# A helical minibinder against bis(5'-nucleosyl)-tetraphosphatase

A phenylalanine on a β-strand lies at the heart of this site on bis(5'-nucleosyl)-tetraphosphatase [asymmetrical], with lysines to one side and tyrosines to the other. The binder is a 64-residue protein that meets the site with three helices.

Target sequence: MLRKKTIGLIIFKKQGPAIRYLLLHHGGDYWNFPKGRPEAGEAERETALRELREETGIGEVKVIDGFLDGYDYDFDTKIENGEKQQINKTAIFFLGEVGETAVEVSHEHLDFGWFDYETALKRLFYQNGRDLLKRVHKFIVAGQEIVL

Starting binder: QEFSEDVIEDMYAFAQFRYGEEQVPQEVADRLVEKAEQIAEKIGGTPEELMNIFSELIKAYLAQ

Predicted starting complex, target first:
Amino acid sequence: MLRKKTIGLIIFKKQGPAIRYLLLHHGGDYWNFPKGRPEAGEAERETALRELREETGIGEVKVIDGFLDGYDYDFDTKIENGEKQQINKTAIFFLGEVGETAVEVSHEHLDFGWFDYETALKRLFYQNGRDLLKRVHKFIVAGQEIVL
Amino acid sequence: QEFSEDVIEDMYAFAQFRYGEEQVPQEVADRLVEKAEQIAEKIGGTPEELMNIFSELIKAYLAQ
């Protein structure tokens, strides 16, 4: 089994009382958070910020202290020589707030959307990704109640 | 044009998590990945276009 790690940012913005989440479209029904593989010598937060900028053009983000969470999943793939390879992927995410910002996805790779909580849950097809968003939403809502 | 390992891995993960091995067995996923790559190469497609093609091939397979 090969073990691979990706690191990303779950991005939200506030529009009055509403919370909108950024998801990137990978094709078909596949929507997910911005993320990617670390480069040599990168700290995890550095990877998340670089991947966000590369995939979305977003460079101004408030990384929220006290949140770092994730999930892992297993799947089988076919490698170069035609043999089956089992892979475990771990995805970890920082949480980031943005204001009004333009999103410019790479013209070759991604589309994007800002979704309310319920719609974002429906777009995420991994159950562990949906469970992660539930924890994120609870964390953000709890913070709003505390701050007056 | 060769697609990255990451895109190919996402295709397999998508098939497994969206449909499961009982609906899209590994042997089928392998064939559909190869076919999707061939189509995407002919049109000079992006990774997103590759995933779109793959998703449509799965849907066609399941509709049989």

All structures and binding outcomes here are computed predictions, and none has been measured.

In the starting model, binder helix 1 lies across that phenylalanine, target F75, touching it through E9, Y12, A13 and Q16. Binder E5, D6 and E9 pair with basic residues among target K4, R37 and K89, while binder F14 and F17 meet an aromatic patch formed by target Y30, Y73, F125 and Y126. Helix 2 reaches target D76 and K78, and helix 3 lies along target H26, G27, G28 and H109.

Mutations are always in the binder. Each mutant is compared with the parent sequence, meaning the best design up to that point.

## The loop after helix 1 and the face of helix 3

In the models, E21->S appears to be neutral for binding. Neither side chain at this loop position makes a steady contact with the target, so the charge probably has little to do here. Nearby, binder Q16 moves its hydrogen bond from the backbone of target D74 to that of D76, and binder Q26 loses touch with D76. The parent sequence is retained.

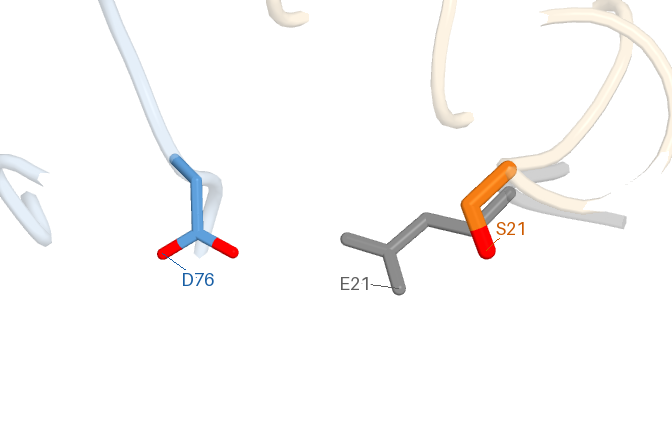
E21->S near target D76, with the old side chain in gray, the new one in orange and target residues in blue, as in all the close-ups. The close-ups each come from a single predicted structure, whose polar contacts are dashed; the description keeps to bonds found in a majority of the models.

The N52->S mutant shows essentially unchanged predicted binding. Serine on helix 3 preserves the hydrogen bond that asparagine makes to the backbone of target G28, suggesting that a smaller polar group can do the same job. The mutation is not carried forward.

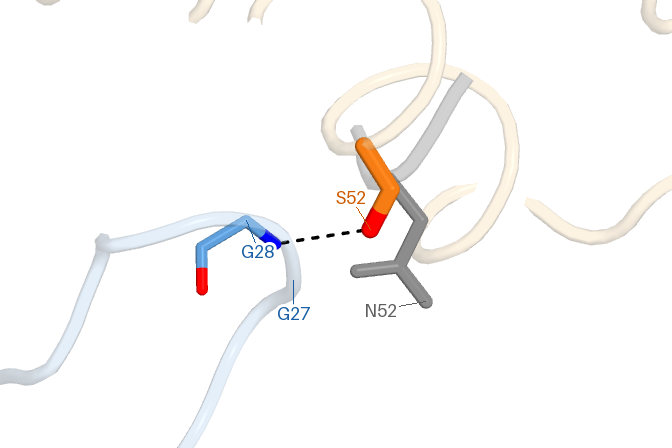
N52->S beside target G27 and G28.

With E48->F, computed binding outperforms the parent sequence. The glutamate on helix 3 rests against target H26, H109 and L110 without forming a salt bridge. Phenylalanine keeps H26 and H109, gives up L110 and extends to H25 and G27. A flat ring plausibly covers this surface of histidines and glycine better than a carboxylate, which is costly to shield from water. This mutant becomes the parent sequence.

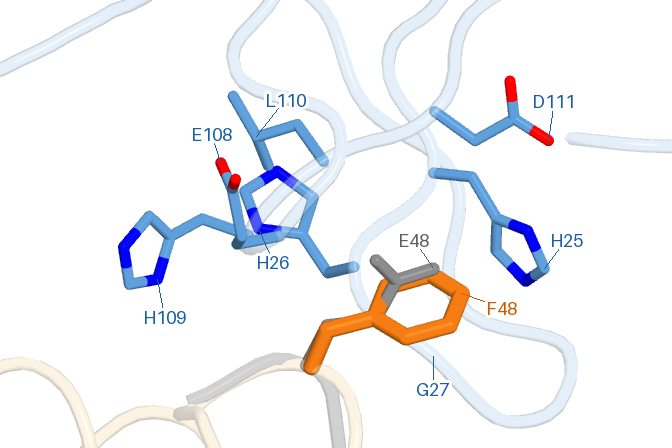
E48->F among target H25, H26, G27, H109, L110 and D111.

## Helix 1 and the flanks of position 48

According to the calculation, F17->H appears to leave binding about the same. Phenylalanine lies against target Y73, whereas histidine contacts F125 and Y126 and hydrogen-bonds to the backbone of D74. Elsewhere, helix 2 gains contact with target I79, but the salt bridge from binder D10 to target K89 is lost, as is the contact of binder F14 with target D29. These gains and losses may cancel, and F17 stays.

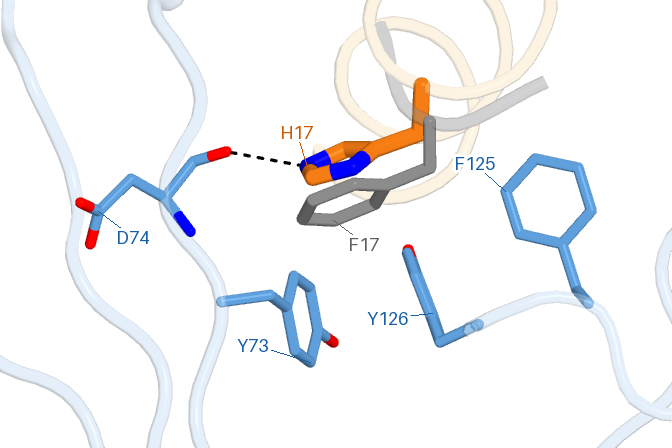
F17->H with target Y73, D74, F125 and Y126.

The E9->Q/R18->Q mutant shows far poorer predicted binding. Binder E9 forms salt bridges with target K4 and K89 while lying against F75 and I87, and glutamine retains only uncharged contact with K4 and F75. Further along helix 1, replacing R18 removes a salt bridge to target D29 but preserves contact with F125. Lost charge pairing is the likely cause, although the cost cannot be divided between the two mutations. Both are discarded.

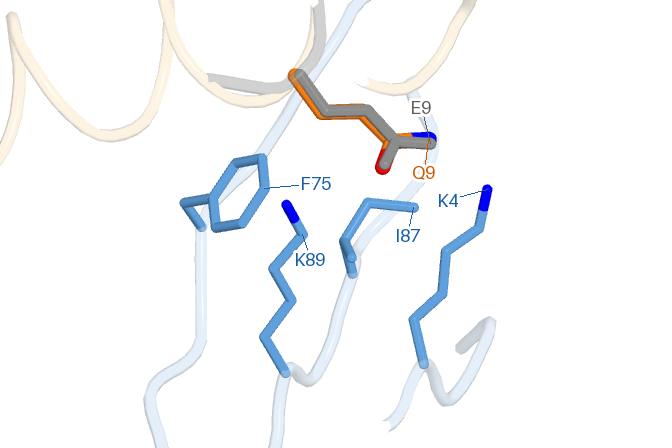
E9->Q with target K4, F75, I87 and K89.

Modelled binding of T46->S/N52->I underperforms the parent sequence. Binder T46, in the loop before helix 3, contacts target E108 and H109 and hydrogen-bonds to the E108 backbone, whereas serine only grazes H107. Isoleucine at 52 still touches target G27, but its side chain cannot form the hydrogen bond to G28. Either lost backbone bond could contribute, and neither mutation is kept.

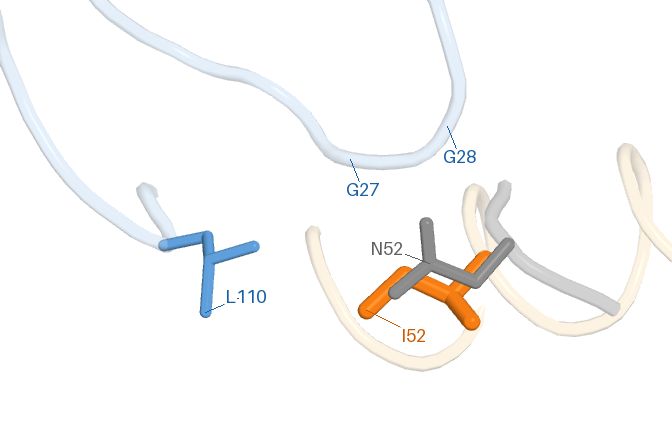
N52->I beside target G27, G28 and L110.

In the prediction, A13->V appears to compromise binding severely. Alanine sits directly against target F75, and with valine the binder cannot be placed reliably on the target, so there are no new contacts to interpret. The added methyl groups may crowd a tight fit, and a β-branched residue is also less suited to a helix. A13 remains.

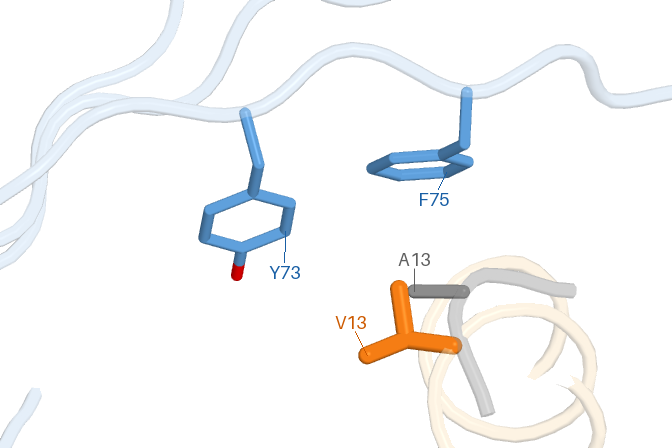
A13->V laid onto the pose of the parent sequence, with target Y73 and F75.

## Helix 2 and the aromatic contacts

The Q26->L mutant shows better predicted binding. In the parent sequence, this helix 2 glutamine touches only target K84, while leucine also reaches D76, T77 and K78. Although these residues are polar, the carbon portions of threonine and lysine offer a nonpolar surface, which probably suits leucine better than an amide. Binder F17 also picks up target D74 and F125. L26 joins F48 in the parent sequence.

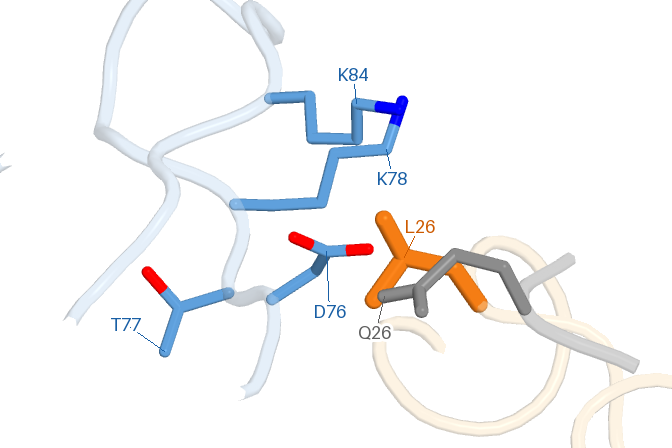
Q26->L against target D76, T77, K78 and K84.

With F48->Y, computed binding parallels the parent sequence. Tyrosine preserves the ring's contacts with target H25, H26, G27 and H109, and adds a hydrogen bond to H25 and contact with L110. The hydroxyl may simply exchange a bond to water for one to the target, leaving the ring as the useful feature. F48 is retained.

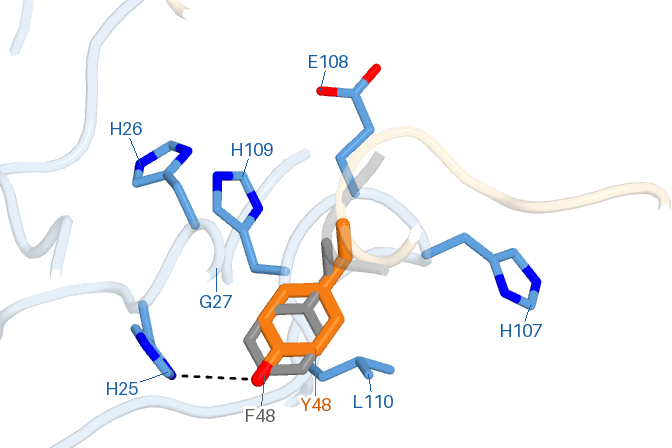
F48->Y with target H25, H26, G27 and the stretch from H107 to L110.

By the same estimate, F17->L appears to be neutral for binding. Leucine keeps target Y73, F125 and Y126 but not D74, and binder E9 loses its close packing against target K89. Together with the histidine mutant, this suggests that the aromatic patch accepts several medium or large side chains and does not require a ring. The parent sequence is unchanged.

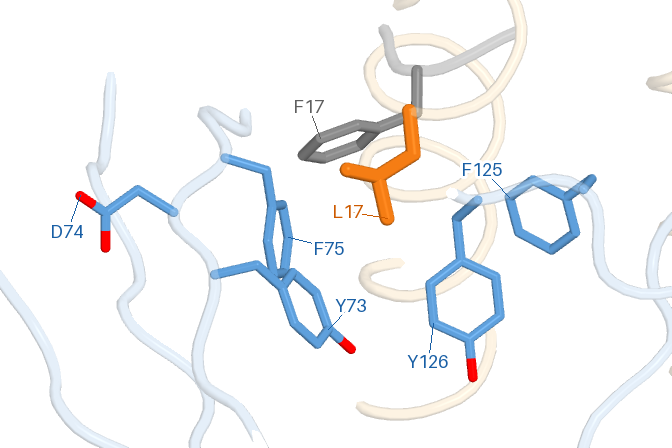
F17->L with target Y73, D74, F75, F125 and Y126.

The L26->Q/E37->K mutant shows poorer predicted binding. The restored glutamine touches target D76 and hydrogen-bonds to its backbone, but gives up T77, K78 and K84. Position 37 on helix 2 has no steady target contact with either charge. Because Q26->L was favorable on its own, losing leucine is the likelier explanation, though an indirect effect of the lysine cannot be excluded. Neither mutation is adopted.

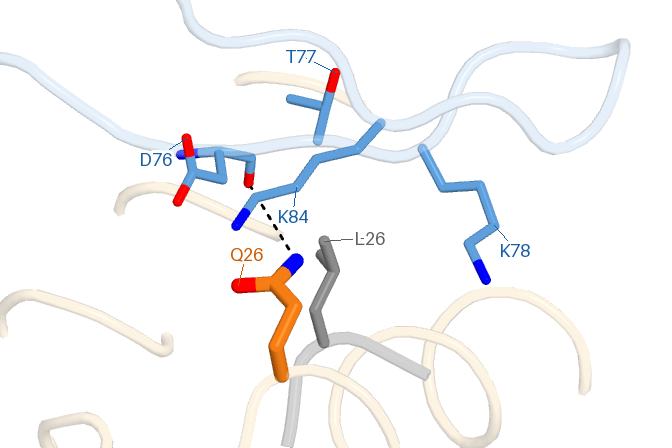
L26->Q with target D76, T77, K78 and K84.

Modelled binding of F14->Y is on a par with the parent sequence. Both rings on helix 1 lie against target Y30 and F125, and tyrosine additionally touches and hydrogen-bonds to D29. Binder I8 also comes into contact with target I79. As at position 48, an added hydroxyl finds a partner without an evident net benefit, and phenylalanine stays.

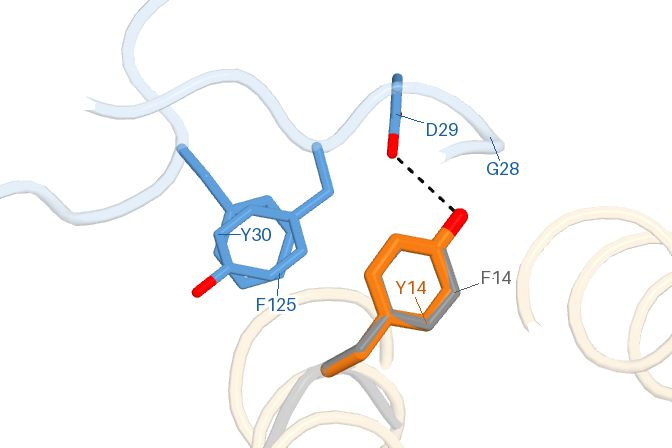
F14->Y beside target G28, D29, Y30 and F125.

## The lysines and the backbone edges

In the models, E9->R appears to weaken binding. Arginine still lies against target F75 and I87 and reaches I79, but glutamate's salt bridges to K4, R37 and K89 disappear, and a positive charge now sits close to K4. Binder E5 loses its own bridge to K4 as well. This single mutation supports the inference that the basic cluster favors an acid at position 9, and E9 is kept.

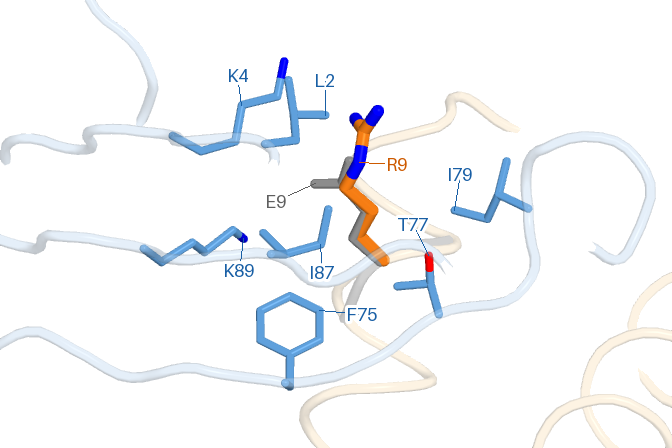
E9->R among target K4, F75, I79, I87 and K89.

The A29->I/D30->S mutant shows better predicted binding. Neither alanine nor isoleucine at 29 steadily touches the target, and serine at 30 contacts target K78 much as aspartate does. Binder F17 loses target D74, and binder L26 loses target T77, so the contacts do not explain the gain. An effect on how helix 2 packs within the binder is possible, but neither mutation can be credited alone. Both enter the parent sequence.

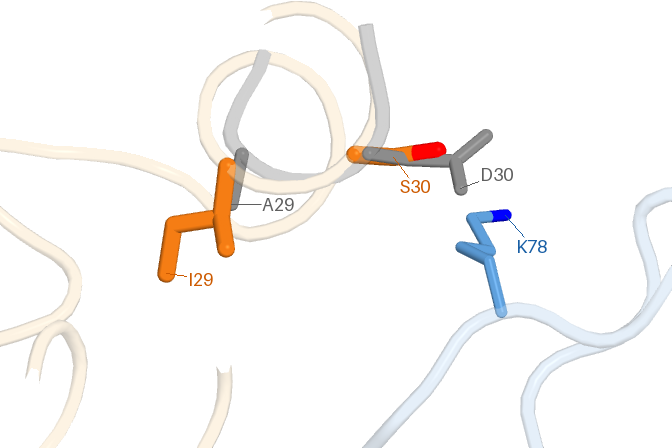
A29->I/D30->S near target K78.

With Q16->V, computed binding falls below that of the parent sequence. Glutamine reaches from helix 1 to target F75 and D76 and hydrogen-bonds to the D76 backbone. Valine, shorter and nonpolar, makes no steady contact, and binder E21 now lies near the like charge of target D76. New contacts from binder F17 to target F75 and from binder L26 to target T77 apparently fail to compensate. Q16 remains.

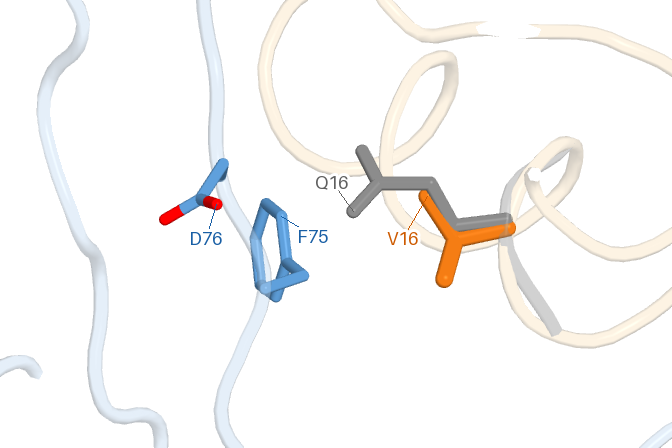
Q16->V beside target F75 and D76.

According to the calculation, E27->D appears to leave binding unchanged. Both acids on helix 2 form a salt bridge with target K78, whose flexible side chain can presumably accommodate the shorter partner. The mutation is not carried forward.

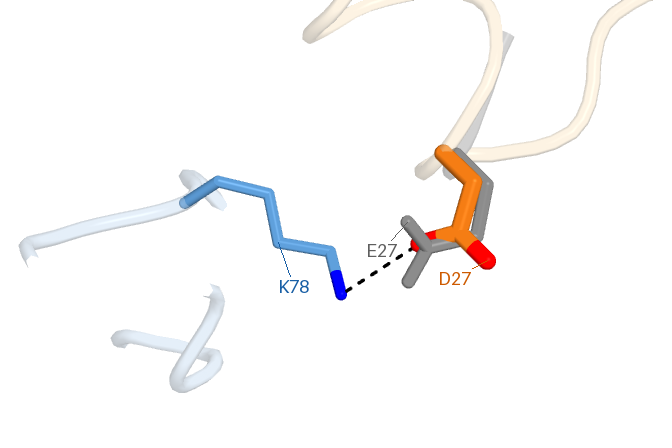
E27->D with target K78.

The E21->L/N52->T mutant shows about the same predicted binding. Leucine in the loop only brushes target D76. Threonine loses asparagine's contact with target G27 but, like serine, maintains the hydrogen bond to the G28 backbone. A salt bridge also appears between binder K59 and target D29, without a net gain. The parent sequence stands.

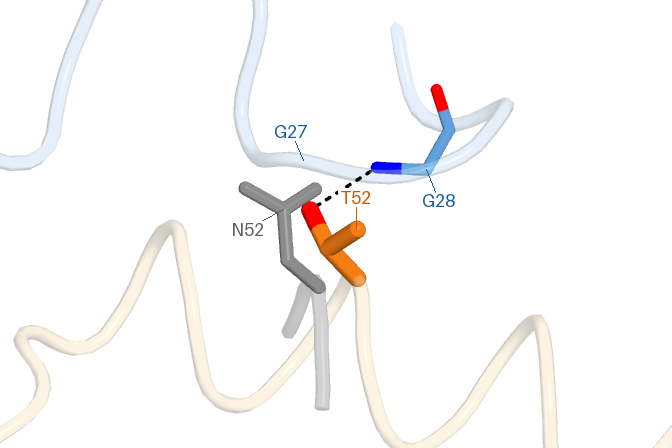
N52->T beside target G27 and G28.

## What the target favors

The best design carries Q26->L/A29->I/D30->S/E48->F. It is predicted to bind far better than the starting design, and its interface is modelled with confidence.

Final binder: QEFSEDVIEDMYAFAQFRYGEEQVPLEVISRLVEKAEQIAEKIGGTPFELMNIFSELIKAYLAQ

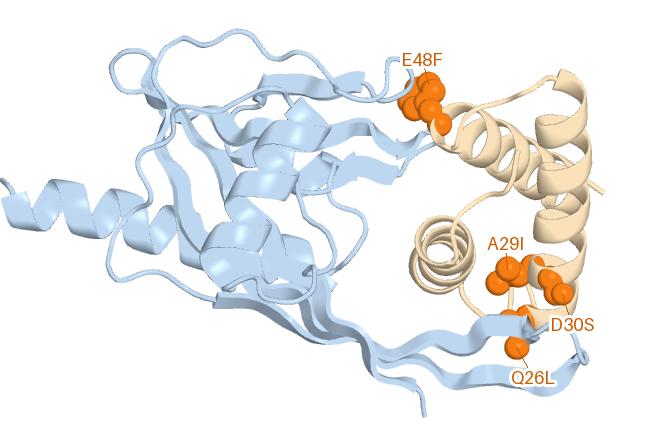
The final complex, with the target in pale blue, the binder in pale orange and the side chains that differ from the start as orange spheres.

The predictions favor a helix 1 that fits closely over target F75, with a small alanine at 13, an acid at 9 facing target K4 and K89, and a long polar residue at 16 to reach the strand backbone. Binder R18 pairs with target D29, although its contribution is not tested alone. Against the aromatic patch, position 14 accepts phenylalanine or tyrosine, and position 17 accepts phenylalanine, histidine or leucine.

On the flanks, the models favor an aromatic ring at 48 over target H25, H26, G27 and H109, and leucine at 26 against target D76, K78 and K84. Position 52 tolerates asparagine, serine or threonine, each bonding to the target G28 backbone, and either acid serves at 27. I29 and S30 are favored as a pair for reasons that remain unclear.

The changes to avoid, on these predictions, are valine at 13 or 16, a positive charge at 9, neutralizing 9 and 18 together, and giving up the backbone hydrogen bonds of 46 and 52 together. Adding a hydroxyl to a ring already in place at 14 or 48 brings no clear predicted gain.